The target was the replication termination protein of Bacillus vallismortis.

Target sequence: MKEEKRSSTGFLVKQRAFLKLYMITMTEQERLYGLKLLEVLRSEFKEIGFKPNHTEVYRSLHELLDDGILKQIKVKKEGAKLQEVVLYQFKDYEAAKLYKKQLKVELDRCKKLIEKALSDNF

Starting minibinder sequence: SLGVNIEGISFDELVDMAVDAILEVNKEKGYAELDEIEAIQKGFQYAQALEREDAEALERLEKESPSPAVREGLARFRRRLQ

The two are predicted to dock like this:
């Protein structure tokens, strides 16, 4: 009996999916702003040398907006003289949770692949 | 002809270069805090205008964008392509 042929997509998680995960978590923490977003994301990965590129940050955020997971609102930032900044909030938090759950399965597989390569060859 | 050379530069590279120029100007000049997603959006729009040879859009983005870092950064980026 021939097995169903499976795509080898997801050998490693794509940058865009990885960034969406962080954006969803930042939204849960009420800290996904347009202000200094790239700097904040880059600081998350500074010690391991990963620098998210601009197009992937933009596309990740806009896919979450276009898919109806996030929405943007204007809020006043705390400070001496308030300015309005763009804050991102959930439009559909259940869809966000499903995305994270599905991505965790992929991350667990990628972790096993990397650990196996390190164990077998080093 | 727009007087720029983008041969061999991918769309994503154009966006990254434009945004980097905006961020450089913002850091150098100490302008008010820049909304970095809006800066990336402007860089994206600028790269699209370059590929479409849309001289009017390039001029609008360079001269009429609300942020001085965006205006000056895109002008710097254009000069780098010349």
């Amino acid at each position: 009996m021939k097995e169903e042929k499976r795509s080898s997509t997801g050998f490693l998680v794509k940058q865009r999916a990885f960034l969406k995960l962080y954006m969803i978590t930042m939204t849960e923490q009420e800290r996904l702003y347009g202000l200094k977003l790239l700097e904040v994301l880059r600081s998350e990965f500074k010690e391991i040398g990963f620098k998210p590129n601009h197009t992937e940050v933009y596309r990740s955020l806009h896919e979450l907006l276009d898919d109806g997971i996030l929405k943007q609102i204007k809020v006043k930032k705390e400070g001496a003289k308030l300015q309005e900044v763009v804050l991102y909030q959930f439009k559909d938090y259940e869809a966000a949770k499903l995305y994270k759950k599905q991505l965790k399965v992929e991350l667990d597989r990628c972790k096993k692949l990397i650990e196996k390569a390190l164990s077998d060859n080093f | 002809s727009l007087g720029v050379n983008i041969e061999g530069i991918s769309f994503d590279e154009l966006v990254d270069m434009a945004v980097d120029a905006i961020l450089e100007v913002n850091k150098e000049k100490g302008y008010a805090e820049l909304d970095e997603i809006e800066a990336i959006q402007k860089g994206f729009q600028y790269a699209q205008a370059l590929e479409r040879e849309d001289a009017e859009a390039l001029e609008r983005l360079e001269k009429e964008s609300p942020s001085p870092a965006v205006r000056e950064g895109l002008a710097r980026f254009r000069r780098r392509l010349q």

All structures and outcomes described here were computed predictions rather than measurements, and real binding may differ.

The first candidate carried the replacement F44Y in helix 2 of the binder and scored about level with the starting design. Neither could be placed reliably on the target, so the added hydroxyl had no contacts to interpret. The starting design remained the reference, the best design so far and the basis for the next candidate.

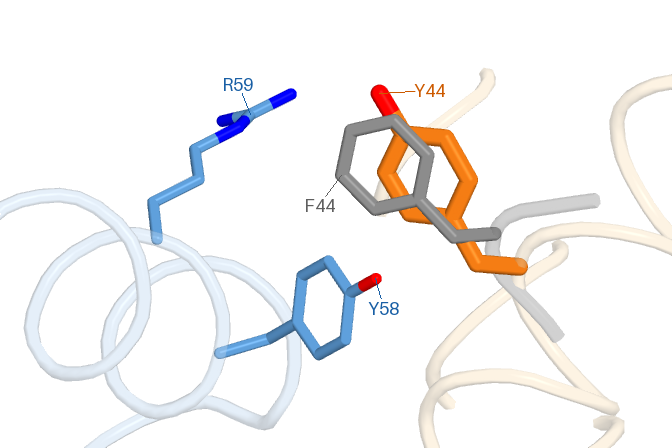
Binder replacement F44Y near target Y58 and R59, with the old side chain in gray, the new one in orange and target residues in blue. Only one of the repeated predictions is pictured each time, with dashes for its possible hydrogen bonds; the description keeps to bonds found in a majority of the models.

E36Q, also in helix 2, left predicted binding essentially unchanged. Exchanging the carboxylate for a neutral amide of similar size still gave no dependable binding mode, and the replacement was dropped.

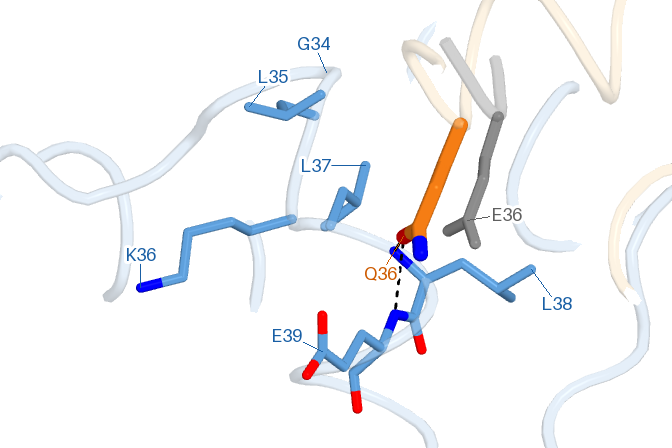
E36Q beside target G34, L35, K36, L37, L38 and E39.

A candidate combining D16E in helix 1 with I37F and Q41E in helix 2 was predicted to bind far better. The binder now took a defined position. Its E16 lay against target H54 and hydrogen-bonded to both the side chain and the backbone of that residue. Binder F37 settled among target L37, Y58 and L61, a largely nonpolar patch well suited to an aromatic ring, while binder E41 also rested on Y58. Because the replacements came together, none could be credited alone. All three were carried into the new reference.

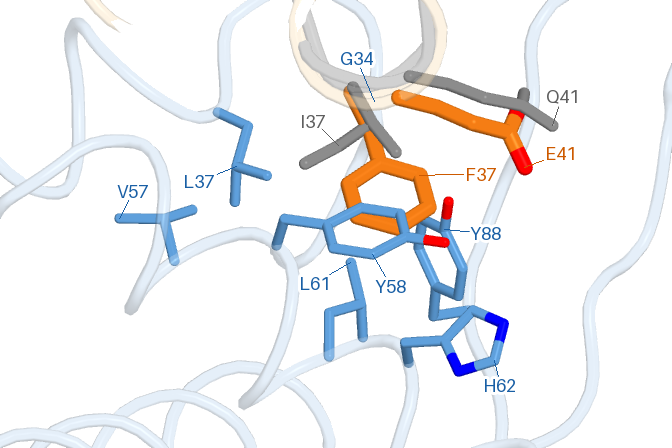
I37F and Q41E with target G34, L37, V57, Y58, L61, H62 and Y88.

Together, D12T and E16S in helix 1 and I40Y in helix 2 were expected to reduce affinity greatly. In the reference, binder D12 hydrogen-bonded to target T55, binder E16 to target H54, and binder I40 sat against target L38, V57 and Y58. The candidate had no reliable placement. Lost polar contacts or crowding by the tyrosine might have been responsible, but their effects could not be separated, and the set was discarded.

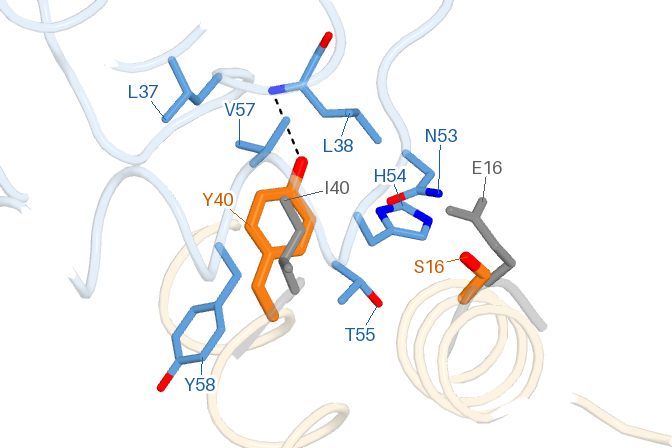
I40Y and E16S with target L37, L38, N53, H54, T55, V57 and Y58.

I40F on its own was far inferior by the score. Isoleucine had fitted against target L38, V57 and Y58, whereas with phenylalanine the binder's position became uncertain. Both side chains are hydrophobic, so the likely difficulty was shape, with too little room for a broad, rigid ring. The reference kept I40.

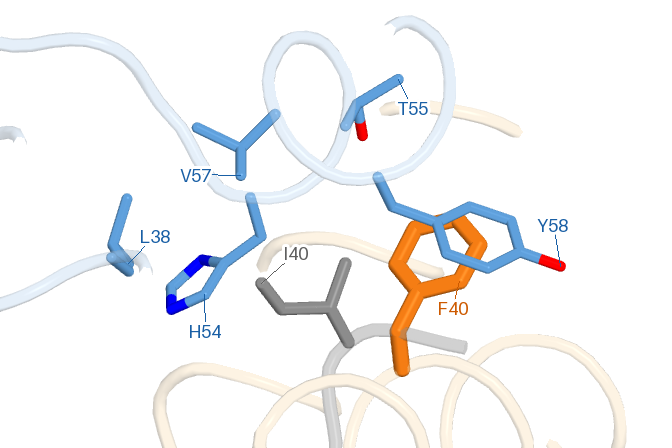
I40F near target L38, H54, T55, V57 and Y58.

I40M was predicted to stabilize the complex slightly. Methionine kept the contacts with target V57 and Y58 and reached L37 and H54 in place of L38. Its flexible, unbranched chain may have followed this surface more easily than isoleucine or a ring could. Elsewhere, binder F37 extended its contacts to target L65, and binder D12 traded its hydrogen bond with target T55 for a salt bridge with R59. This candidate became the reference.

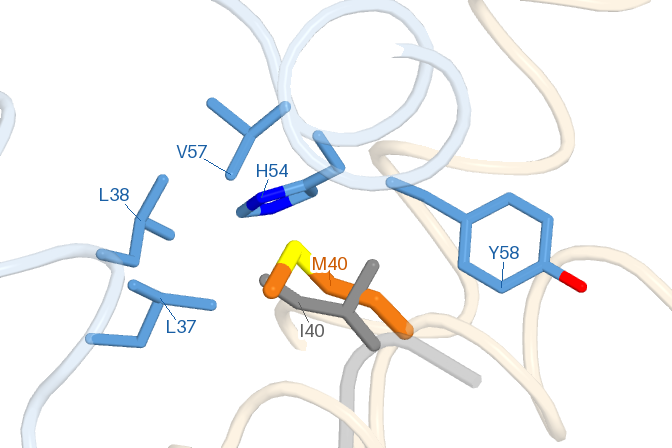
I40M among target L37, L38, H54, V57 and Y58.

The helix 1 replacement L23Q was expected to enhance affinity. Leucine had only grazed target L38 and H54, and glutamine made no consistent contact with the target. Binder D12 returned from the salt bridge with target R59 to the hydrogen bond with T55, and binder D20 lost a hydrogen bond to target H54. A polar side chain may have suited this peripheral position, but the contacts did not explain the gain. Q23 was carried forward.

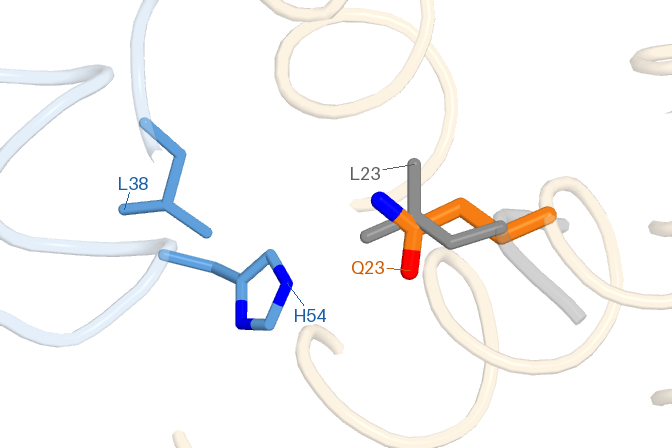
L23Q with target L38 and H54.

With D35Y in the loop before helix 2, and M40L and F44V within that helix, the next candidate was predicted to bind far worse. The binder shifted on the target. Its D35 had touched target G34, but Y35 lay along target L82, Q83, E84 and V85 and hydrogen-bonded to the Q83 backbone. Binder L40 met target H54 and Y58, where methionine had met L37, H54 and V57. The small V44 retained only Y58 from the target surface of T55, Y58 and R59 that phenylalanine had covered. Binder E36 also lost its hydrogen bonds to the backbone of target G34 and L37. New bonds elsewhere apparently did not compensate, although no single replacement could be blamed. None was kept.

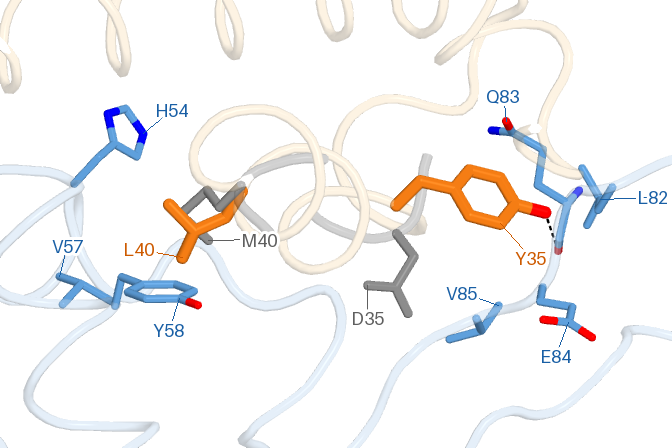
D35Y and M40L, with the old binder overlaid on the new pose, beside target H54, V57, Y58, L82, Q83, E84 and V85.

Restoring the starting residue with E16D made no appreciable difference to the score. In the current reference, glutamate simply rested against target H54; the shorter aspartate kept that contact and added a hydrogen bond to it. Binder E33 also gained a salt bridge with target K77. Either acid therefore seemed adequate at position 16, suggesting that the earlier triple replacement owed more to I37F, Q41E or both. The reference retained E16.

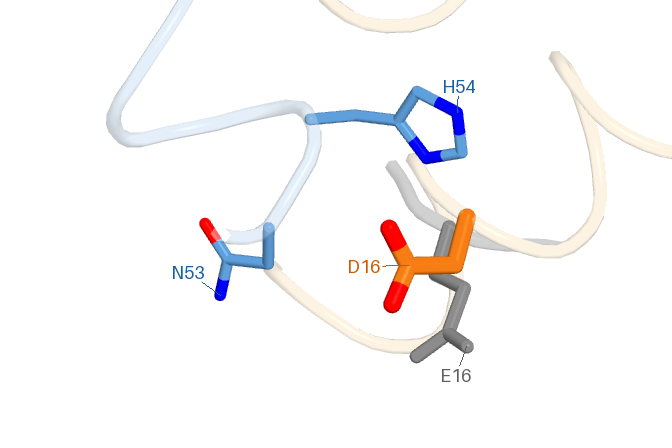
E16D next to target N53 and H54.

E36I was predicted to destabilize the complex severely. At the start of helix 2, binder E36 had leaned on target K36 and hydrogen-bonded to the backbone of target L37, L38 and E39. Those residues begin a helix, where exposed backbone NH groups typically welcome a carboxylate. Isoleucine kept the backbone-to-backbone bond with target G34 and touched G34 and L37, but its side chain could not accept hydrogen bonds. That loss probably outweighed any relief from removing a negative charge near target E39. The replacement was rejected.

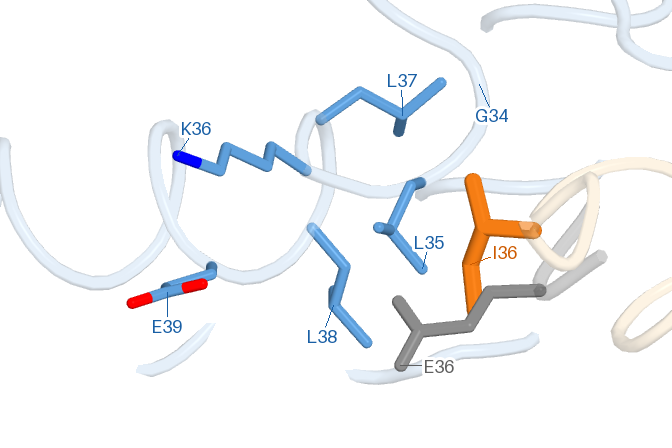
E36I alongside target G34, L35, K36, L37, L38 and E39.

The reversion M40I was inferior to the reference by the score. Isoleucine contacted target L38, H54, V57 and Y58 but lacked methionine's contact with L37, and binder F37 lost touch with target L65. This agreed with the earlier comparison of the two residues and suggested that methionine helped partly through the seating of the nearby phenylalanine. M40 stayed.

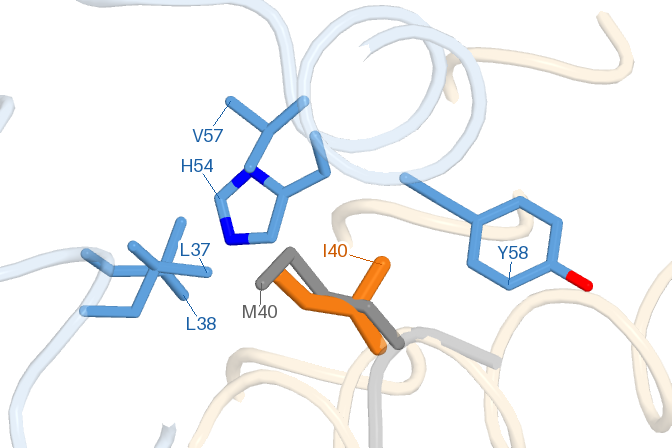
M40I with target L37, L38, H54, V57 and Y58.

F37S was expected to reduce affinity. The phenyl ring had spanned target L37, Y58, L61 and L65. Serine instead touched and hydrogen-bonded to target Y88, while its backbone bonded to that of target G34. These polar contacts seemed a poor exchange for burying a hydrophobic patch, since polar groups must give up bonds to water in order to pair. The reference kept F37.

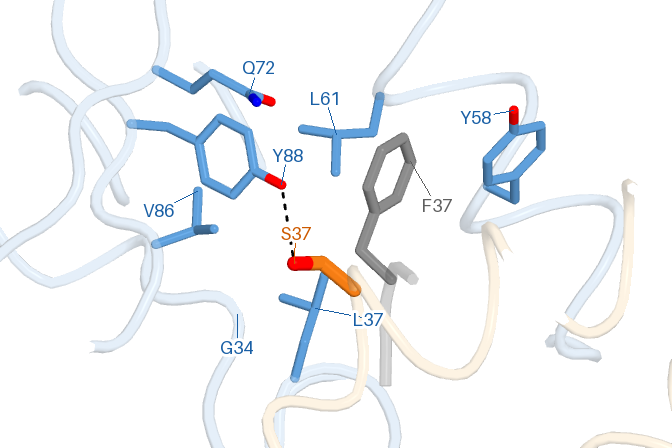
F37S with target G34, L37, Y58, L61, Q72, V86 and Y88.

Much worse binding was predicted for D12I in helix 1. Aspartate had hydrogen-bonded to target N53 and T55, at the beginning of another target helix. Isoleucine still lay against T55 but offered nothing to the amide or hydroxyl there. Hydrogen bonding, more than simple contact, appeared to be what this position supplied, and D12 was retained.

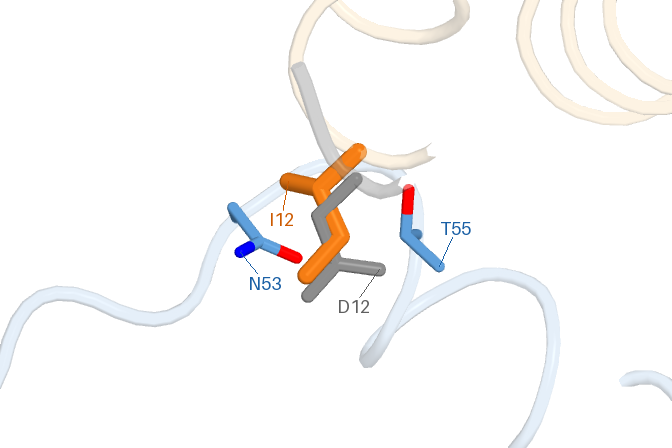
D12I beside target N53 and T55.

The loop replacements E33Y and L34F, combined with M40N in helix 2, were far inferior by the score. In the reference, binder E33 rested on target L35, binder L34 brushed target L35 and K36, and binder M40 met target L37, H54 and V57. The candidate could not be positioned with confidence. A short polar amide at the largely nonpolar site of M40 was a plausible cause, but the new rings in the loop could also have contributed. All three were dropped.

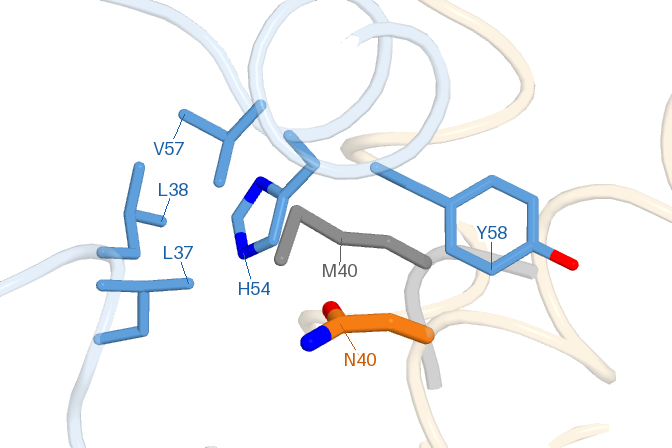
M40N near target L37, L38, H54, V57 and Y58.

E36W was predicted to bind about as well as the reference. Tryptophan gave up glutamate's hydrogen bonds to the backbone of target L37, L38 and E39, but spread across target L37, L38, H54, V57 and Y58. Its own backbone bonded to those of target G34 and L35. Meanwhile, binder F37 and M40 both lost contact with target L37. The broad new packing may have repaid the missing bonds in a way that the smaller isoleucine could not. With no clear gain, E36 remained.

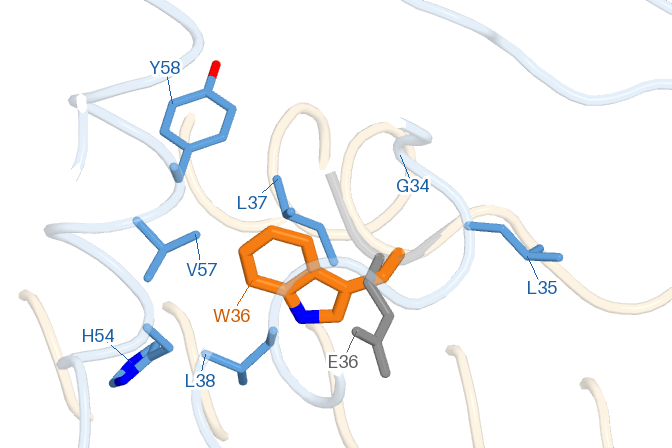
E36W among target G34, L35, L37, L38, H54, V57 and Y58.

The loop replacement E33H was expected to leave affinity much the same. Glutamate had lain against target L35, whereas histidine touched target A80 and Q83 and hydrogen-bonded to the latter. This looked like an even exchange of contacts at the edge of the interface, and the reference was unchanged.

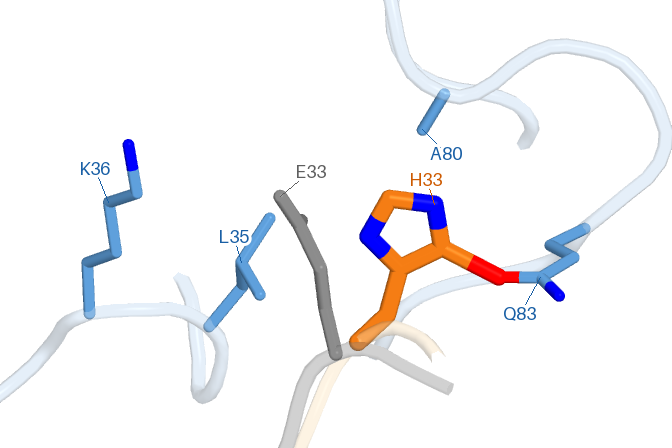
E33H with target L35, K36, A80 and Q83.

L34I, in the same loop, was superior by the score. Leucine had made only glancing contact with target L35 and K36, and isoleucine merely skimmed L35, so direct contacts did not account for the gain. Elsewhere, binder F11 reached target T55, binder F37 reached target H62, and binder M40 reached target L38. Binder E36 lost its hydrogen bond to the backbone of target E39 but also no longer sat near that residue's like charge. The beta-branched side chain may have adjusted the loop and, through it, the seating of the helices. I34 was kept.

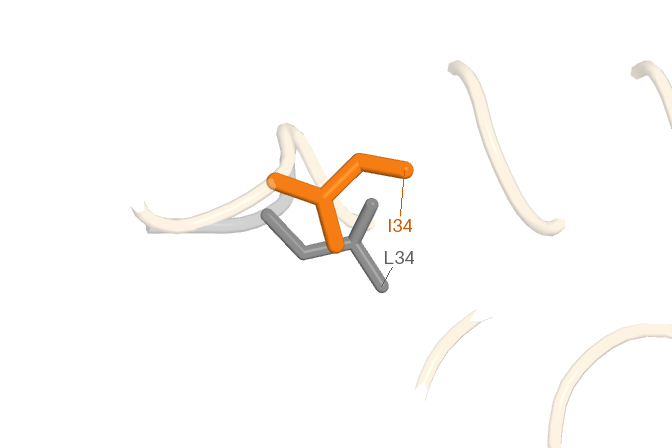
L34I in the binder loop, with no target residue near enough to be drawn.

That candidate was the best overall. It carried D16E, L23Q, L34I, I37F, I40M and Q41E, had a confidently modelled interface, and was predicted to bind far better than the starting design.

Final sequence: SLGVNIEGISFDELVEMAVDAIQEVNKEKGYAEIDEFEAMEKGFQYAQALEREDAEALERLEKESPSPAVREGLARFRRRLQ

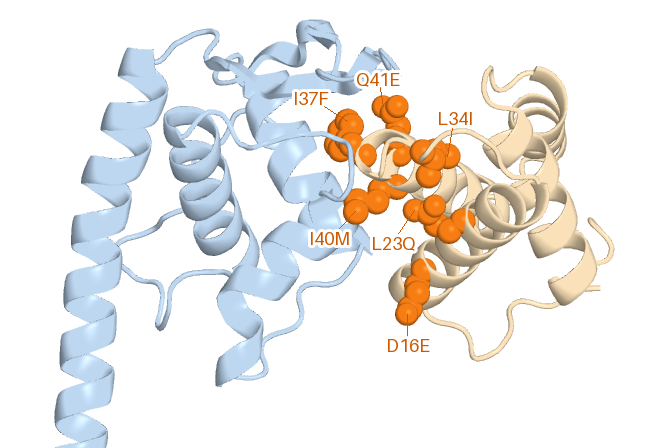
The whole final complex, with the target in pale blue, the binder in pale orange and the side chains that differ from the start as orange spheres.

Taken together, the predictions favored a binder that covered the target surface around Y58 with hydrophobic side chains from helix 2. Phenylalanine at binder position 37 spanned target L37, Y58, L61, H62 and L65, and a flexible methionine at position 40 fitted target L38, H54, V57 and Y58. Binder E41 and F44 also bordered Y58, although their individual contributions were not established. Around this core, the predictions favored hydrogen-bond acceptors where target helices begin: aspartate at binder position 12 for target N53 and T55, and glutamate at position 36 for the backbone of target L37 and L38, with tryptophan a comparable alternative. Either acid served at binder position 16 against target H54, position 33 tolerated histidine, and Q23 and I34 were preferred despite little or no direct contact. The choices to avoid, by these predictions, were isoleucine at binder position 12 or 36, a small polar residue such as serine at 37, and a rigid aromatic ring at 40.